The site to be covered on the antibiotic biosynthesis monooxygenase domain-containing protein from Actinomycetes is chemically mixed. It is a mostly helical surface where phenylalanine, leucine and alanine lie among glutamates, an arginine and small hydroxyl side chains, so a binder has to contend with both oily and water-loving groups. Every verdict on binding below is a prediction drawn from a modeled interface, with structures and outcomes alike computed rather than measured.

Target sequence: MFSRIVSMKIREGARADFLDAISRSAVSSVRDEPGCLRFDVCADRLDPHRFFLYQLYTDDEAAEAHRFTEHFLAMSAAADRFVEPGTQIDYSTDVVFGAS

Starting minibinder, 78 residues: GMEKFMRILKEIVKILKPLTPEQREKLYDMTNDLYKEVVGLSDEEIKEHFKAWVPKVAKLRGLSEEGTNKLYDIVDSN

The two are predicted to dock like this:
């Protein structure tokens, strides 16, 4: 399994619009992408403008396919309206161990 | 509309694979830029934007003239 972990800071005043857009994107991913196993949207408890995405895929091919979906492209195209420049950090990871 | 955009894009990406991690990230950026350009445009306008985009992605991947022509054929056939 492959996971992507994304951290980003959301512009002042954009939090509600971001949550609306990212939640729809997350729902679309889990529903419409067979290889998308999980898509969590997390807010930092100390900085409410700092968000983390946890995305779990069956493999890296599935993670690649996600980035060419319409819901991803639409969200990515809108990112300049939400994300404070220079604050996004992406991690592409292999799942070494998963407890269930 | 965007159904045509997504159909053409999926076929092109299939031809471009495999990609190095660096090429993949550049392709994502180029695809996002193309999407922004074509939101709300007609099918014919979308095709025109794709035709201008093809040489850029062909260069990224290092495609031959034959490989590049396959990309133009995908755009024209959809």
């Amino acid at each position: 399994m492959f996971s992507r972990i994304v951290s980003m800071k959301i512009r002042e005043g954009a939090r509600a619009d971001f949550l609306d857009a990212i939640s729809r994107s997350a729902v679309s991913s889990v529903r419409d992408e067979p290889g998308c196993l999980r898509f969590d949207v997390c807010a930092d408890r100390l900085d409410p403008h700092r968000f983390f995405l946890y995305q779990l895929y069956t493999d890296d091919e599935a993670a690649e396919a996600h980035r060419f979906t319409e819901h991803f492209l639409a969200m990515s195209a809108a990112a300049d309206r939400f994300v404070e420049p220079g604050t996004q950090i992406d991690y592409s990871t292999d799942v070494v161990f998963g407890a269930s | 509309g965007m159904e045509k955009f997504m159909r053409i894009l999926k076929e092109i990406v299939k031809i471009l694979k495999p990609l190095t991690p660096e090429q993949r990230e550049k392709l994502y950026d180029m695809t996002n830029d193309l999407y922004k350009e074509v939101v709300g445009l007609s099918d014919e306008e979308i095709k025109e934007h794709f035709k201008a985009w093809v040489p850029k992605v062909a260069k990224l991947r290092g495609l031959s003239e034959e490989g590049t022509n396959k990309l133009y054929d995908i755009v024209d056939s959809n």

The binder meets the site with its first two helices. Each trial edits the baseline, meaning the best binder so far, and edits are carried forward only where stated.

Trial 1 puts isoleucine in place of Phe5 and leucine in place of Lys36. Predicted affinity is lower. In the baseline, Phe5 on helix 1 only grazes target Leu73, while Lys36 on helix 2 rests against target Ala77. The edited binder cannot be placed reliably on the target, so contacts do not reveal which edit is responsible.

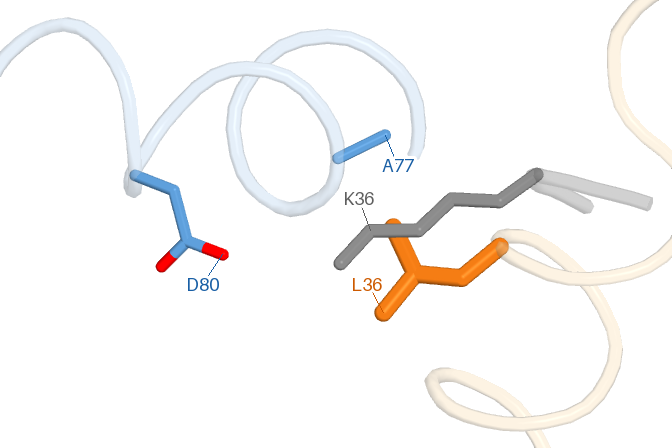
Leucine (orange) in place of binder Lys36 (gray), with target Ala77 and Asp80 (blue). Throughout, dashed lines are the polar contacts of just the one model drawn; the text counts only contacts that most of the models share.

Trial 2, isoleucine in place of Leu19 and leucine in place of Tyr28, leaves predicted affinity about the same. Loop position 19 has no lasting target contact either way. On helix 2, Leu28 lies against target Arg67 and Phe68 as the tyrosine does, suggesting that an aliphatic side chain can supply this packing.

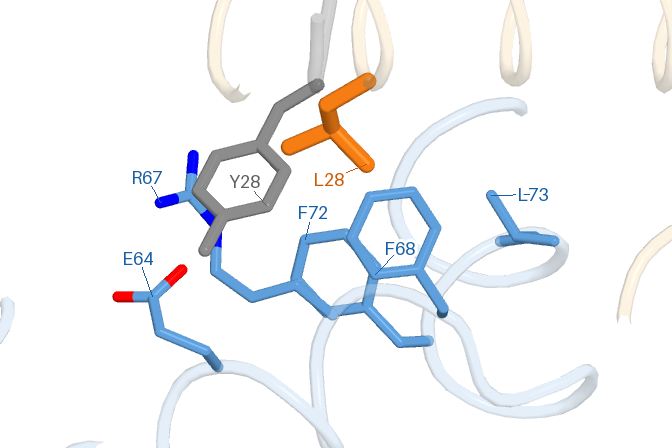
Leucine in place of binder Tyr28, with target Glu64, Arg67 and Phe68.

Trial 3 combines histidine in place of Met6 with glutamine in place of Tyr28, and is computed to be strongly unfavorable. Met6 on helix 1 ordinarily covers target Thr69, Glu70 and Leu73, and Tyr28 covers target Arg67 and Phe68. No dependable arrangement emerges for the variant. Making both positions more polar may remove too much hydrophobic surface.

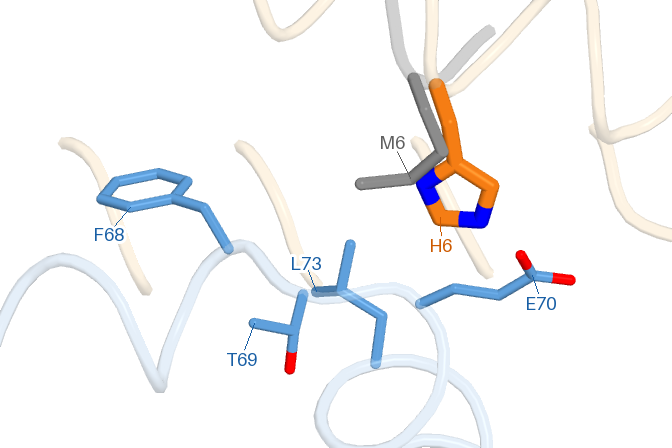
Histidine in place of binder Met6, with target Thr69, Glu70 and Leu73.

With arginine in place of Val13 in trial 4, predicted affinity is higher. This helix 1 position still touches target Phe68, and arginine's long chain and flat guanidinium group may suit that ring. Elsewhere, binder Arg24 gains a salt bridge to target Asp60, and binder Tyr28 leaves target Phe68 to meet Phe72 and hydrogen-bond to Ser76. Arg13 joins the baseline.

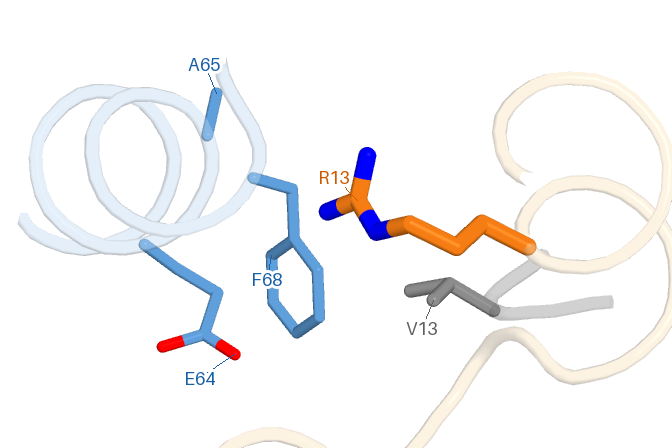
Arginine in place of binder Val13, with target Glu64, Ala65 and Phe68.

Trial 5 puts methionine in place of Gly1 and valine in place of Thr31, a pair computed to be roughly neutral. Position 1 stays out of the interface. Val31 on helix 2, similar in shape to threonine, keeps contact with target Phe68 and Leu73. Binder Arg24 gains a salt bridge to target Glu64, while binder Tyr28 trades target Phe72 and Ser76 for Glu64 and Phe68.

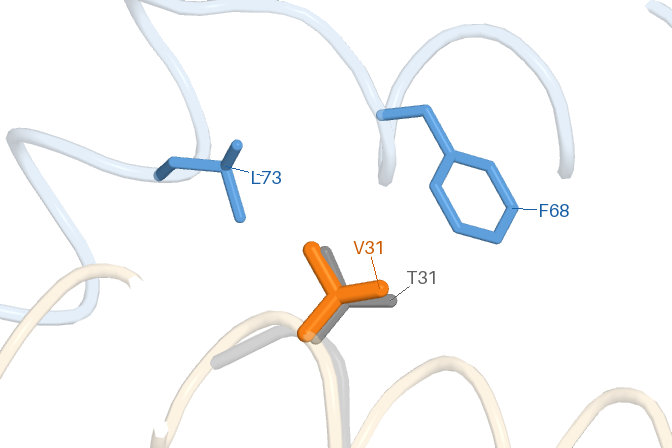
Valine in place of binder Thr31, with target Phe68 and Leu73.

In trial 6, with glutamine in place of Met6 and serine in place of Thr20, predicted affinity is lower. Loop position 20 makes no consistent target contact. Gln6 hydrogen-bonds to the backbone of target Phe68 but gives up methionine's packing, and binder Tyr28 loses target Phe72 and Ser76. New contacts from binder Met2, Phe5 and Leu9 apparently fail to compensate.

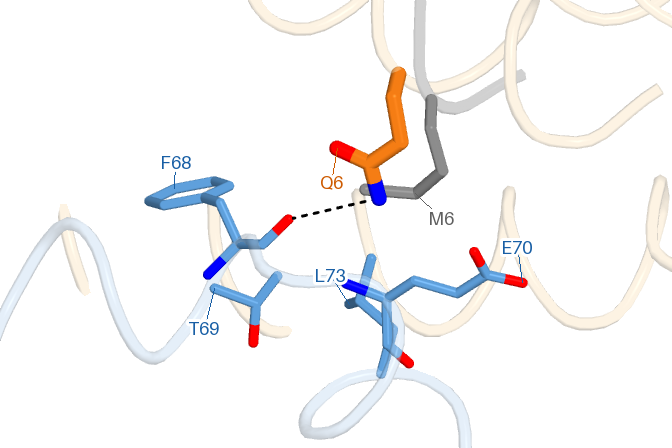
Glutamine in place of binder Met6, with target Phe68, Thr69, Glu70 and Leu73.

Trial 7 has methionine in place of Arg24, and predicted affinity is essentially unchanged. This helix 2 position loses its salt bridge to target Asp60, stays against Glu64 and reaches Phe68. The added nonpolar contact may offset the lost charge pair.

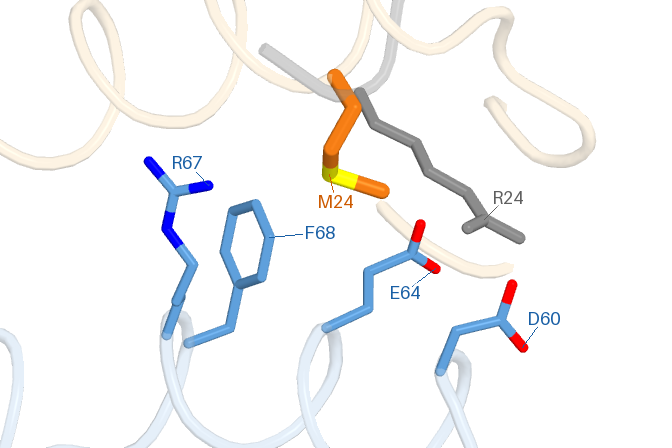
Methionine in place of binder Arg24, with target Asp60, Glu64 and Phe68.

Tyrosine in place of Met6 with glycine in place of Tyr28, trial 8, is computed to be unfavorable. Tyr6 retains target Glu70 and Leu73 but not Thr69, and Gly28 scarcely reaches target Arg67 and Phe68. Glycine removes a side chain and tends to loosen helices, which may outweigh gains elsewhere, including a salt bridge from binder Glu25 to target Arg4.

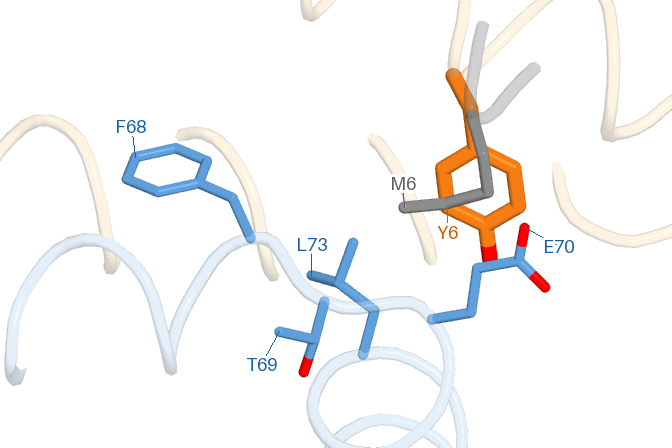
Tyrosine in place of binder Met6, with target Thr69, Glu70 and Leu73.

Trial 9 puts methionine in place of Leu9, and predicted affinity is lower. Leu9 on helix 1 brushes target Phe68 and Leu73, whereas Met9 holds no persistent contact. So small a difference does not readily explain the result.

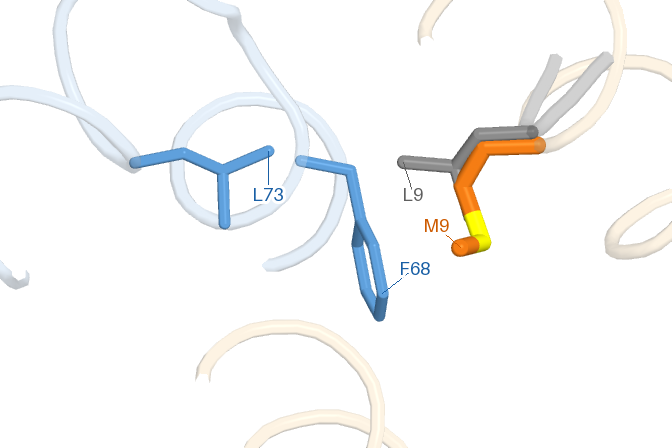
Methionine in place of binder Leu9, with target Phe68 and Leu73.

Trial 10 pairs glycine in place of Pro21 with valine in place of Thr31, and is computed to be favorable. Position 21 on helix 2 remains off the interface, and Val31 keeps target Leu73, though not Phe68 in this model. Binder Leu9 now meets target Phe68, and binder Arg13 gains a salt bridge to target Glu61, while binder Arg24 and Glu25 lose theirs. Since the valine brings no gain in trial 5, Gly21 or the combination may shift how the helices sit. Both edits enter the baseline.

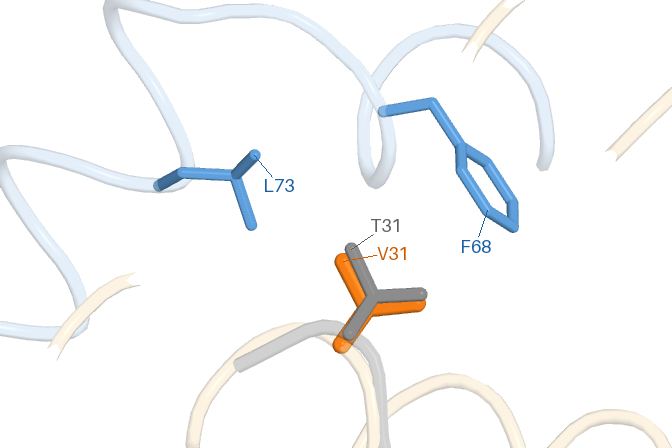
Valine in place of binder Thr31, with target Phe68 and Leu73.

Trial 11 puts glutamate in place of Asn32 and leucine in place of Phe50. Predicted affinity is higher. Glu32 on helix 2 preserves asparagine's hydrogen bond to target Ser76, adding a salt bridge to Arg67 and packing against Phe72 and Ser76. Position 50 on helix 3 has no regular target contact, making glutamate the likelier contributor, although it is not tested alone. Both edits are carried forward.

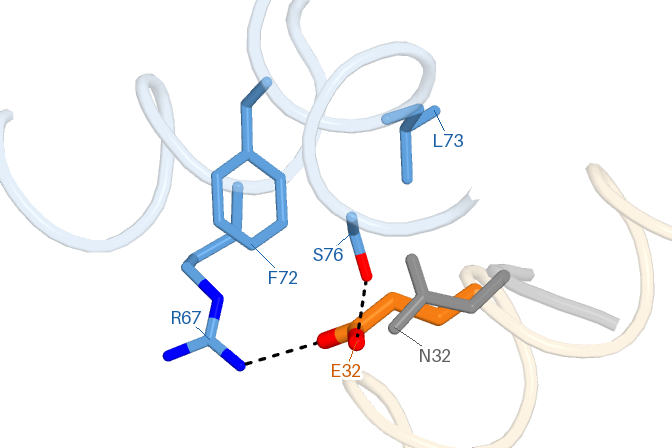
Glutamate in place of binder Asn32, with target Arg67, Phe72 and Ser76.

Trial 12, asparagine in place of Met2 and glutamine in place of Glu32, is computed to be unfavorable. Asn2 on helix 1 turns a faint contact with target Glu70 into a hydrogen bond. Gln32 keeps target Phe72 and Ser76 but cannot form the salt bridge to Arg67. Because glutamine is nearly the same shape as glutamate, the missing charge is the probable cause.

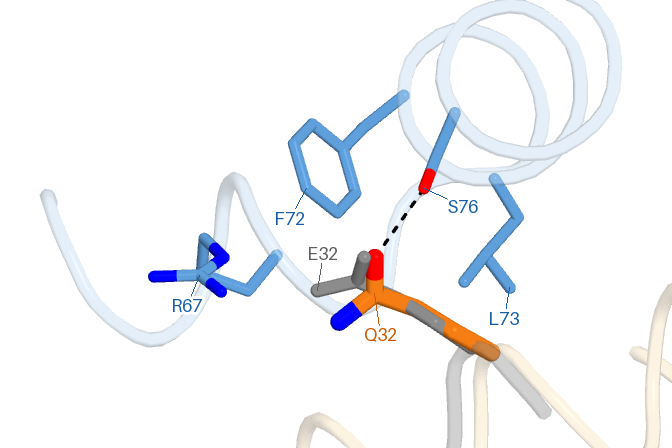
Glutamine in place of binder Glu32, with target Arg67, Phe72 and Ser76.

With tyrosine in place of Glu32 in trial 13, predicted affinity is much lower. Tyr32 lies against target Ser76 and Ala77 and hydrogen-bonds to the serine's backbone, abandoning Arg67 and Phe72. Binder Glu25 takes over the pairing with target Arg67, but seems a poor substitute for an acid at position 32.

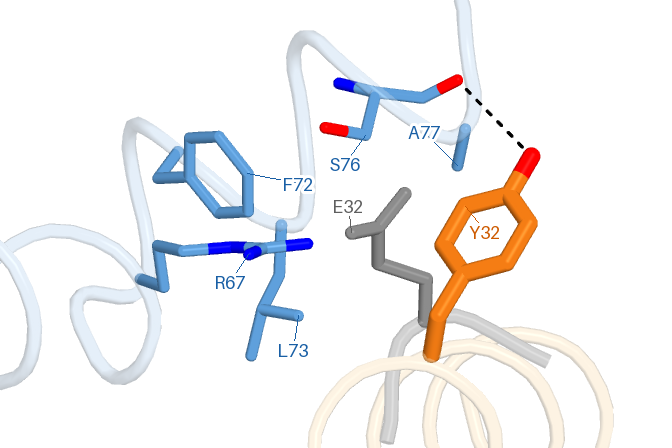
Tyrosine in place of binder Glu32, with target Arg67, Phe72, Ser76 and Ala77.

Trial 14 introduces tyrosine in place of Val31 and is computed to be very unfavorable. Both side chains touch target Phe68 and Leu73 in this comparison. However, binder Glu32 loses target Arg67 and Phe72, and binder Arg13 loses target Ala65. The bulky ring probably displaces the surrounding interface.

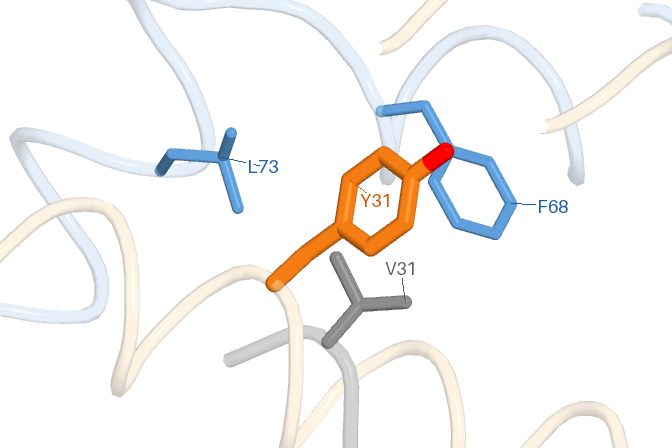
Tyrosine in place of binder Val31, with target Phe68 and Leu73.

In trial 15, with threonine in place of Val31 and glycine in place of Glu32, predicted affinity is far lower. Thr31 maintains contact with target Phe68 and Leu73. Gly32 merely skims target Leu73, and the glutamate's salt bridge, hydrogen bond and packing all disappear. That loss likely dominates, though the edits are not separated.

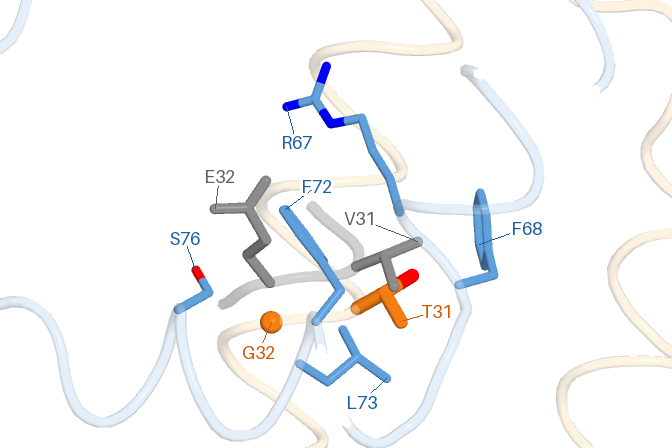
Threonine in place of binder Val31 and glycine in place of Glu32, with target Arg67, Phe68, Leu73 and Ser76.

Trial 16 puts histidine in place of Lys17 and valine in place of Tyr35, a pair computed to be highly unfavorable. In the baseline, loop residue Lys17 forms a salt bridge with target Glu61, and Tyr35 on helix 2 spans target Leu73, Ala74 and Ala77. The variant's placement is uncertain, but a mostly uncharged histidine and a short valine would plausibly weaken both interactions.

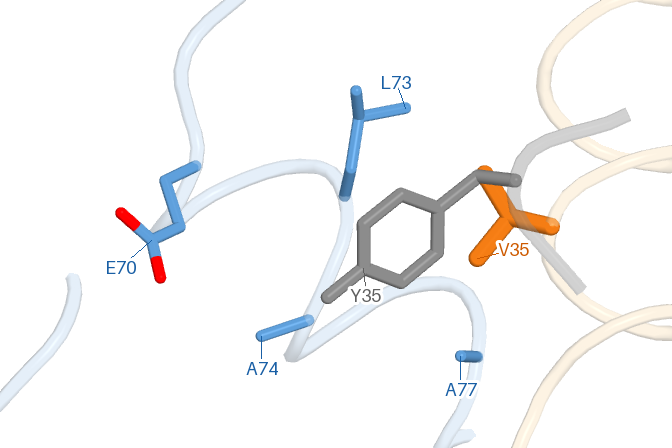
Valine in place of binder Tyr35, with target Leu73, Ala74 and Ala77.

Trial 17 has valine in place of Arg13 and histidine in place of Tyr28. Predicted affinity is much lower. Val13 retains only target Phe68, losing Ala65 and the salt bridges to Glu61 and Glu64, and binder Lys17 also parts from target Glu61. His28 keeps tyrosine's packing and adds a hydrogen bond to target Glu64, so the lost charge pairs are the more plausible explanation.

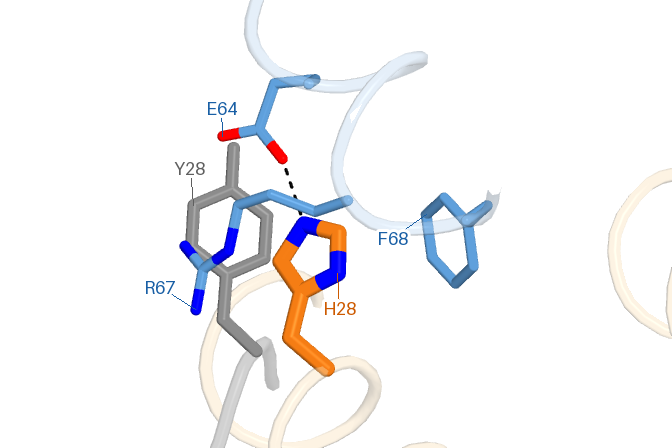
Histidine in place of binder Tyr28, with target Glu64, Arg67 and Phe68.

The best design overall comes from trial 11 and carries Arg13, Gly21, Val31, Glu32 and Leu50. Its predicted affinity is far higher than that of the starting binder, and its interface is modeled with confidence.

Final sequence: GMEKFMRILKEIRKILKPLTGEQREKLYDMVEDLYKEVVGLSDEEIKEHLKAWVPKVAKLRGLSEEGTNKLYDIVDSN

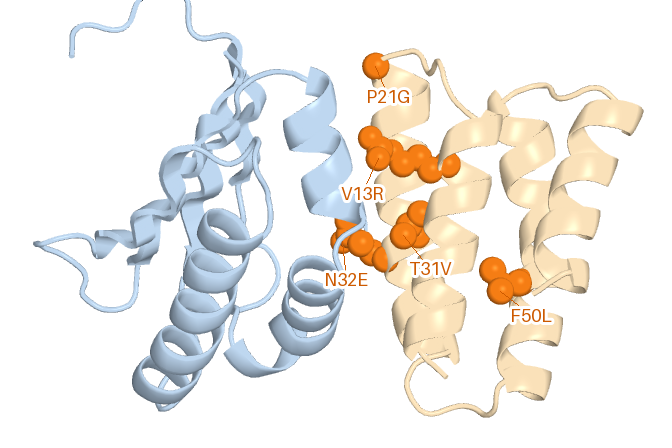
The final complex, with the target pale blue, the binder pale orange and side chains that differ from the start as orange spheres.

The predictions favor a binder that covers target Phe68 and Leu73 with well-fitted hydrophobic side chains. Binder Met6, Leu27, Tyr28, Val31 and Tyr35 provide that cover, with Lys36 extending it over target Ala77. Position 31 appears to need a compact residue, while leucine seems tolerated at 28 in the starting design. Around this patch the predictions favor complementary charges: binder Arg13 facing target Glu61 and Glu64, binder Lys17 facing target Glu61, and binder Glu32 engaging target Arg67 and Ser76.

The clearest things to avoid, each computed to be very unfavorable alone, are tyrosine at binder position 31 or 32. Methionine at 9 also lowers predicted affinity. Paired edits argue less directly against replacing Met6, putting glycine or glutamine at 28, shortening Tyr35, or removing the charge at 13, 17 or 32.